User: What surface does this binder cover? The target is a bacterial dinitrogenase iron-molybdenum cofactor biosynthesis domain-containing protein.

Target: MRKEKIAVPTNNPGGLAAERSDHFGHCDTYTVVDIVDGVIARTETANNNGHEEGGCLVPVRKLGELGVEAILVGGIGTRPLQGFAEQGIEVFFAPKALFPDAGSAVDGLLPSKFTVSV

Starting minibinder: NNDKFLALVKIEVPKGGIEIEARIKIYREPSGKFKIKYEAEDENGNVLDRDIFEGLTLDDLKKVLDLIASKFIDNPELRAAYIEIIINIVLEQ

Computed backbone of the complex, before any changes:
Amino acid sequence: MRKEKIAVPTNNPGGLAAERSDHFGHCDTYTVVDIVDGVIARTETANNNGHEEGGCLVPVRKLGELGVEAILVGGIGTRPLQGFAEQGIEVFFAPKALFPDAGSAVDGLLPSKFTVSV
Amino acid sequence: NNDKFLALVKIEVPKGGIEIEARIKIYREPSGKFKIKYEAEDENGNVLDRDIFEGLTLDDLKKVLDLIASKFIDNPELRAAYIEIIINIVLEQ
Repeated sequence: MRKEKIAVPTNNPGGLAAERSDHFGHCDTYTVVDIVDGVIARTETANNNGHEEGGCLVPVRKLGELGVEAILVGGIGTRPLQGFAEQGIEVFFAPKALFPDAGSAVDGLLPSKFTVSV
Repeated sequence: NNDKFLALVKIEVPKGGIEIEARIKIYREPSGKFKIKYEAEDENGNVLDRDIFEGLTLDDLKKVLDLIASKFIDNPELRAAYIEIIINIVLEQ
């Protein structure tokens, strides 16, 4: 059985129908999606305490503690990109304009993937 | 070799019943221009396509990225969005 745990930065209230956040780390929630054999099996939300956190590496550590294997973003700077790589967290890109909610972004990811590493 | 590695772009797509991985390595040449080394492989590691583009201006880089991406991504709006992501990362380096 193949499984993946992917975080999607989302606006409140989170979930697959939630609008994606514009920022990977300054977001209301992370919608955490478990994929089993290429199908969404489970969805949970993790509160990000709104906008309390500074520094671009704080979200990297939080997502590592949640045990996610990947994050799905619309954009990201090179420092957090390197930080995710150091934690073994893949960064997948899905443009928000084309995939505005968490569910549509995950569905776009399932057949094809776009990554950048530095 | 004095080229500075900037970024590796991977595009993984199904095509013709097989999984294809396209890899695009982007470098900065000593001149300040860009270089791309491109390779596409099937799931068994067979090289399906390969090319090298040297001496690229920034505008040339965008055009070559679109040329390569068009082989795997049909939607021009999606290609443009991905190229913008790549360029932002590359210029930050």

Model: It covers an exposed strand and a neighbouring, largely nonpolar patch. The binder's first strand pairs with target Lys113, Thr115 and Ser117, while its second helix lies across target Phe93, Pro95, Leu98, Phe114 and Val116, reaching Thr78. All structures and outcomes here are computed predictions, not measurements.

User: What do p.Leu8Glu and p.Glu12Ser do?

Model: The predicted effect is neutral, so the starting design remains the incumbent. These first-strand positions keep their hydrogen bonds to target Ser117 and Lys113. The bonds join backbone to backbone, which probably explains the tolerance.

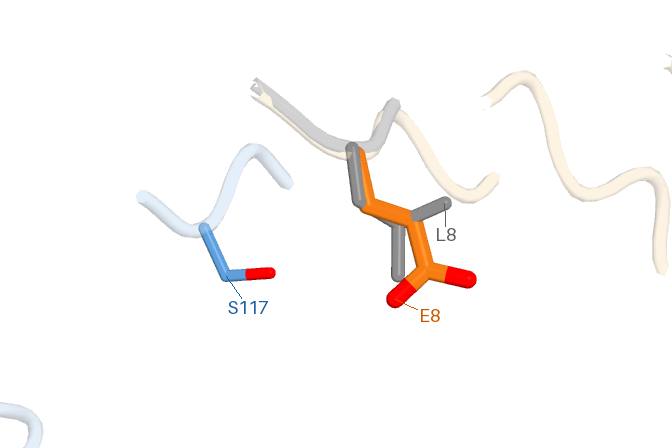
Close-up of p.Leu8Glu by target Ser117, with the old side chain gray, the new one orange and target residues blue. Only one of the repeated predictions is pictured each time, with dashes for its possible hydrogen bonds; only those that persist from model to model count as bonds in the text.

User: And p.Leu6Arg with p.Ile85Arg?

Model: The predicted effect is strongly negative. Strand position 6 stays marginal. On the second helix, Arg85 keeps isoleucine's contact with target Phe93 and adds Gly75 and a hydrogen bond to Ile76's backbone. Binder Glu19 gains a salt bridge to target Arg2, but binder Tyr82 loses target Pro95. Placing a charge in this nonpolar patch may cost more than the new bonds repay.

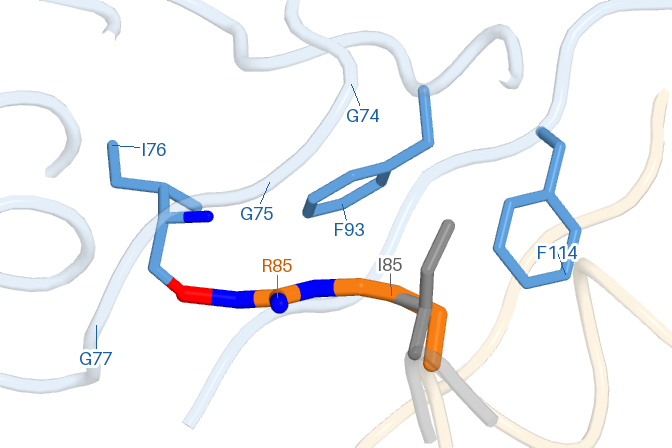
The p.Ile85Arg swap near target Gly75, Ile76, Phe93 and Phe114.

User: How about p.Leu6Tyr and p.Leu8Phe?

Model: The predicted effect is negligible. Tyr6 only grazes target Ser117 and Val118, and Phe8 keeps the backbone bond to Ser117. Neither ring finds substantial packing.

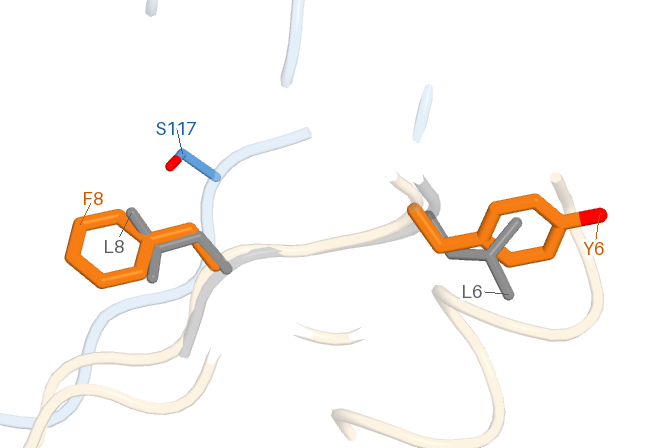
The p.Leu6Tyr and p.Leu8Phe swaps by target Ser117.

User: What about p.Leu78Arg with p.Glu92Leu?

Model: This candidate has a large negative predicted effect. Both sit on the second helix. Leu78 rests against target Pro95 and Leu98; arginine gives up Pro95 and hydrogen-bonds to target Ser112 and the Gly108 backbone. Leu92 loses glutamate's hydrogen bonds to target Thr78. Either swap could be responsible.

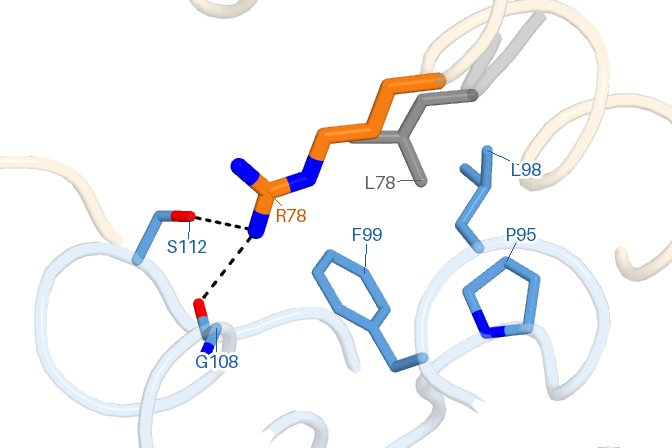
The p.Leu78Arg swap among target Pro95, Leu98, Gly108 and Ser112.

User: And p.Ile89Val with p.Gln93Met?

Model: The predicted effect is negative. Helix position 89 still touches target Val116, and the binder's terminal Met93 adds target Thr78 to its Val118 contact. Valine may fill the space less well, but the contacts don't explain the decline.

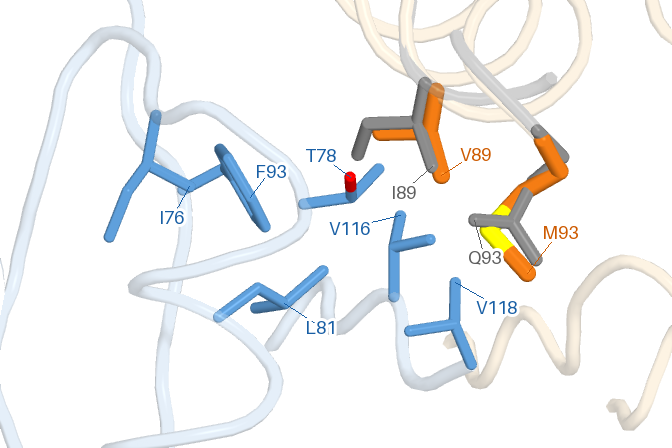
The p.Ile89Val and p.Gln93Met swaps near target Thr78, Val116 and Val118.

User: What follows from p.Ile86Ala and p.Glu92Val?

Model: The predicted effect is neutral. Helix residue Ala86 only brushes target Phe114, and Val92 loses the bonds to target Thr78, although binder Gln93 gains one. Binder Glu12 also approaches like-charged target Glu90. Glu92 seems replaceable, which points suspicion toward Arg78 in the earlier candidate.

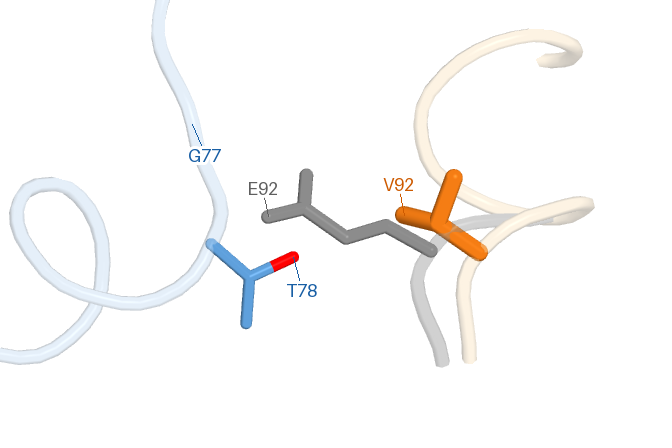
The p.Glu92Val swap beside target Gly77 and Thr78.

User: How do p.Leu8Ile and p.Tyr82Met fare?

Model: Their predicted effect is negative. Position 8 keeps its backbone bond. Tyr82, on the second helix, touches target Phe93, Pro95 and Phe114 and hydrogen-bonds to Phe93's backbone; methionine retains only Phe114. Binder Val9 and Ile11 also lose contacts. Since position 8 tolerates other swaps, the missing ring and hydroxyl are the likelier cause.

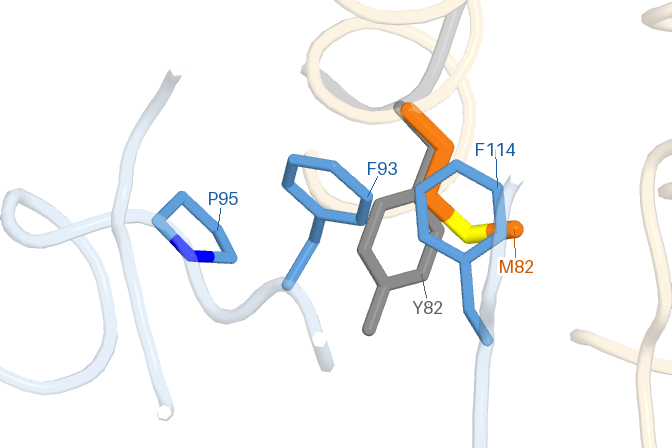
The p.Tyr82Met swap among target Phe93, Pro95 and Phe114.

User: And p.Asn1Ser with p.Ile89Leu?

Model: The predicted effect is positive, and this candidate becomes the incumbent. Terminal position 1 has no lasting target contact either way. Leu89 keeps target Val116 and adds Gly77, Thr78 and Leu81, though binder Phe5 and Gln93 lose target Val118. Leucine branches farther from the backbone than isoleucine, plausibly fitting this pocket better.

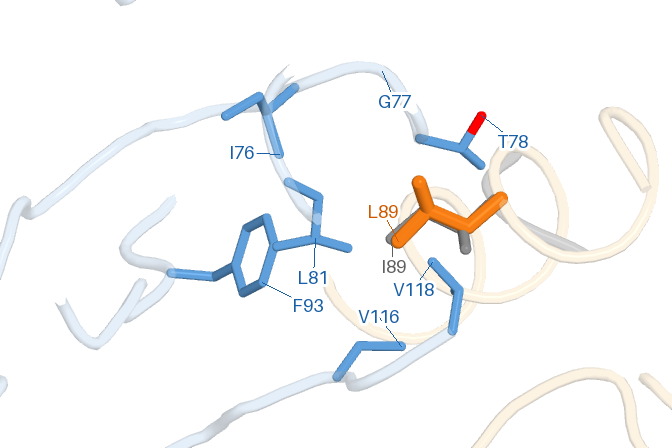
The p.Ile89Leu swap among target Gly77, Thr78, Leu81 and Val116.

User: What about p.Ile85Val with p.Leu89His?

Model: Against the new incumbent, the predicted effect is negative. Val85 touches target Phe93 and Phe114. His89 hydrogen-bonds to target Thr78 and Ile76's backbone but abandons Val116, as does binder Val9, and binder Tyr82 loses target Pro95. Polar bonds may be a poor trade for nonpolar packing here.

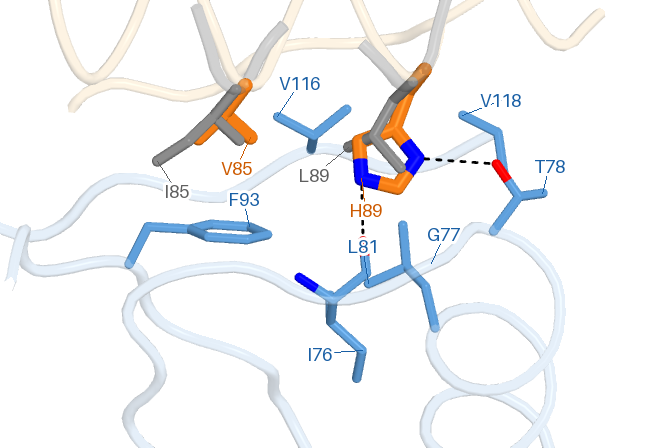
The p.Ile85Val and p.Leu89His swaps near target Ile76, Thr78, Phe93 and Val116.

User: And p.Glu39Val with p.Glu41Arg?

Model: The predicted effect is essentially nil. Both lie on the third strand, without persistent target contact before or after.

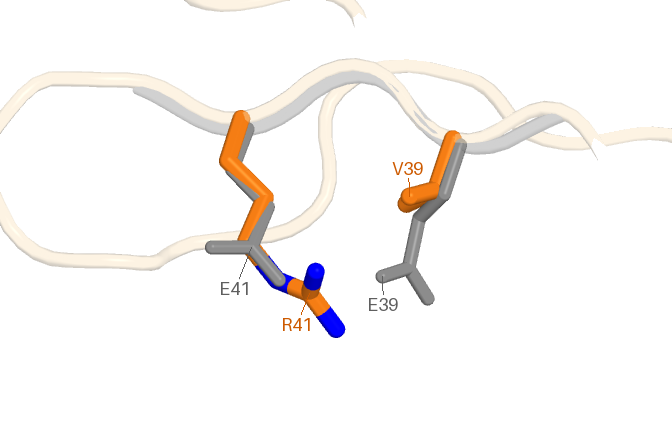
The p.Glu39Val and p.Glu41Arg swaps, with no target residue close enough to draw.

User: What do p.Ala81Lys and p.Leu89Asp do?

Model: The predicted effect is sharply negative, and the binder cannot be placed reliably, so new contacts are unknown. In the incumbent's helix, Ala81 touches target Pro95, and Leu89 sits between target Leu81 and Val116. Burying aspartate there would probably be costly, though lysine may contribute.

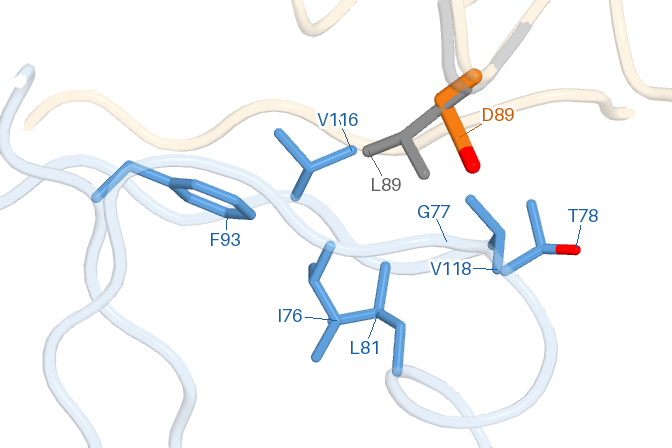
The p.Leu89Asp swap, overlaid on the earlier pose, near target Leu81 and Val116.

User: How about p.Ala69Gln with p.Ala81Glu?

Model: Here the predicted effect is positive, making this the incumbent. Gln69, on the first helix, now grazes target Phe114, and Glu81 keeps target Pro95. Binder Gln93 gains target Val118 and a hydrogen bond to Thr78, while binder Leu89 and Glu92 lose packing against Thr78 and binder Glu77 loosens from target Leu98. These mixed shifts don't identify which swap helps.

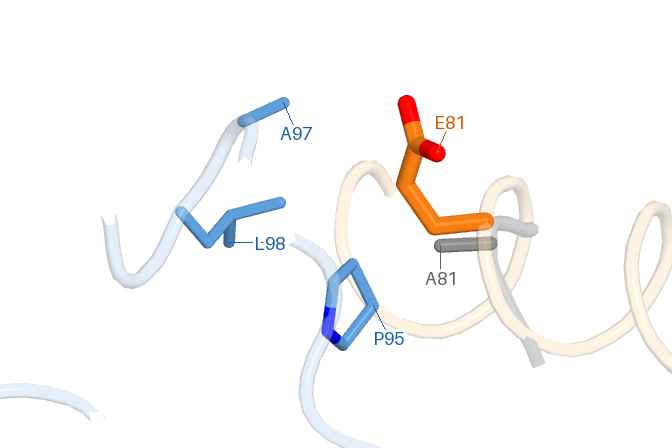
The p.Ala81Glu swap near target Pro95, Ala97 and Leu98.

User: And p.Glu77Gln with p.Ile86Lys?

Model: A large negative effect is predicted, with no trustworthy binding arrangement. In the incumbent's second helix, Glu77 only skims target Leu98, while Ile86 rests against target Phe114. Since alanine is tolerated at 86, burying a long, charged lysine is a plausible problem.

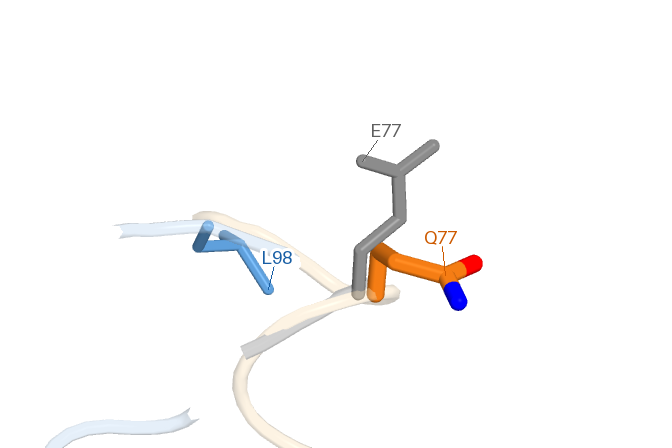
The p.Glu77Gln swap, overlaid on the earlier pose, by target Leu98.

User: What about p.Val13Gln with p.Glu41Arg?

Model: The predicted effect is neutral. Gln13, on the first strand, keeps valine's contact with target Ser112, a polar neighbour that may suit either. Position 41 stays off the interface.

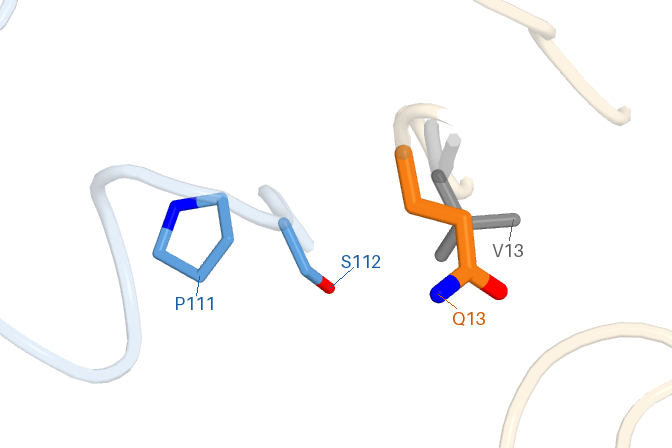
The p.Val13Gln swap beside target Pro111 and Ser112.

User: And p.Leu78Phe with p.Glu92Tyr?

Model: The predicted effect is strongly negative. Phe78 keeps target Leu98 but trades Pro95 for Phe99. Tyr92 loses the bonds to target Thr78, as does binder Gln93, and binder Tyr82 loses its bond to target Phe93. The bulky rings may shift the helix; like arginine, phenylalanine at 78 forfeits Pro95.

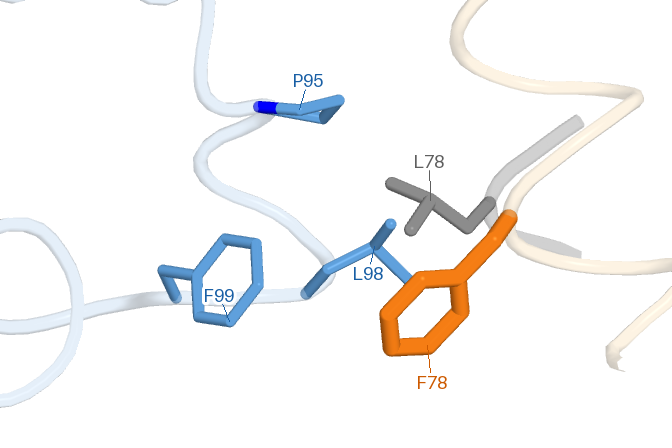
The p.Leu78Phe swap among target Pro95, Leu98 and Phe99.

User: How do p.Val9Leu and p.Asn75His fare?

Model: Their predicted effect is negative, by a wide margin. Strand residue Leu9 still touches target Phe114 and Val116, and loop residue His75 still only grazes target Leu98. Binder Gln93 loses target Thr78 and Val118, while binder Leu89 and Glu92 regain packing against Thr78. The contacts don't account for so large a drop.

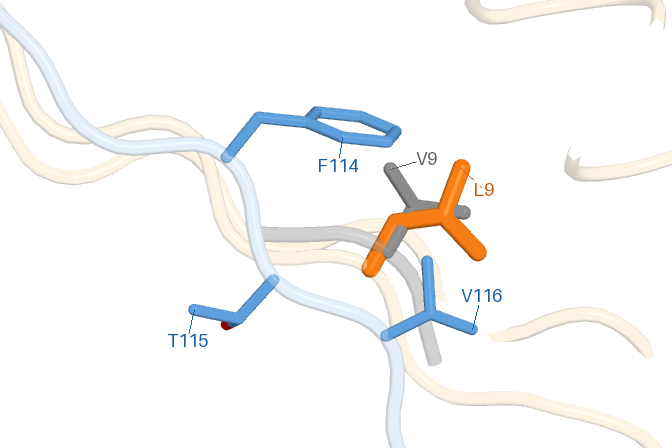
The p.Val9Leu swap by target Phe114, Thr115 and Val116.

User: And p.Val9Met with p.Ile85Phe?

Model: The predicted effect is negative. Met9 keeps target Phe114 but loses Val116. Phe85 spreads from target Phe93 to Gly75, Ile76, Phe114 and Val116, yet binder Tyr82 loses target Pro95 and its hydrogen bond, and binder Ile86 loses target Phe114. The larger side chains may crowd their neighbours.

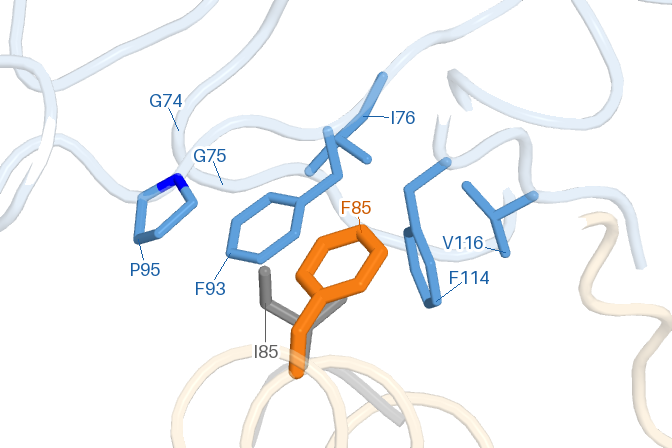
The p.Val9Met and p.Ile85Phe candidate at position 85, near target Ile76, Phe93, Phe114 and Val116.

User: Which design comes out best, and what does this target want?

Model: The best carries p.Asn1Ser, p.Ala69Gln, p.Ala81Glu and p.Ile89Leu. Its predicted effect relative to the start is strongly positive, with a confidently modelled interface.

Final sequence: SNDKFLALVKIEVPKGGIEIEARIKIYREPSGKFKIKYEAEDENGNVLDRDIFEGLTLDDLKKVLDLIQSKFIDNPELRAEYIEIIINLVLEQ

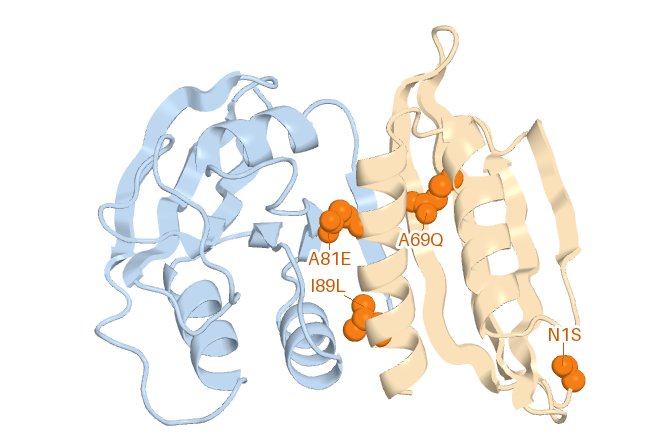
The whole final complex, with the target pale blue, the binder pale orange and changed side chains as orange spheres.

The predictions favor a strand paired with the target's edge through the backbone of binder positions 8, 10 and 12, with side-chain freedom at 8 and 12. Beside it, they favor compact Val9 against target Phe114 and Val116, and Ile11 against Phe114.

On the helix, they favor Leu78 against target Pro95 and Leu98, Tyr82 with its ring and hydrogen bond at target Phe93, medium-sized nonpolar residues at 85 and 86, and Leu89 between target Leu81 and Val116. Glutamate is accommodated at 81, and Glu92's bonds appear dispensable.

They disfavor candidates with charges at 78, 85, 86 or 89, or extra bulk at 9, 78 or 85, even when new contacts form. Because the swaps come in pairs, these individual preferences remain inferences.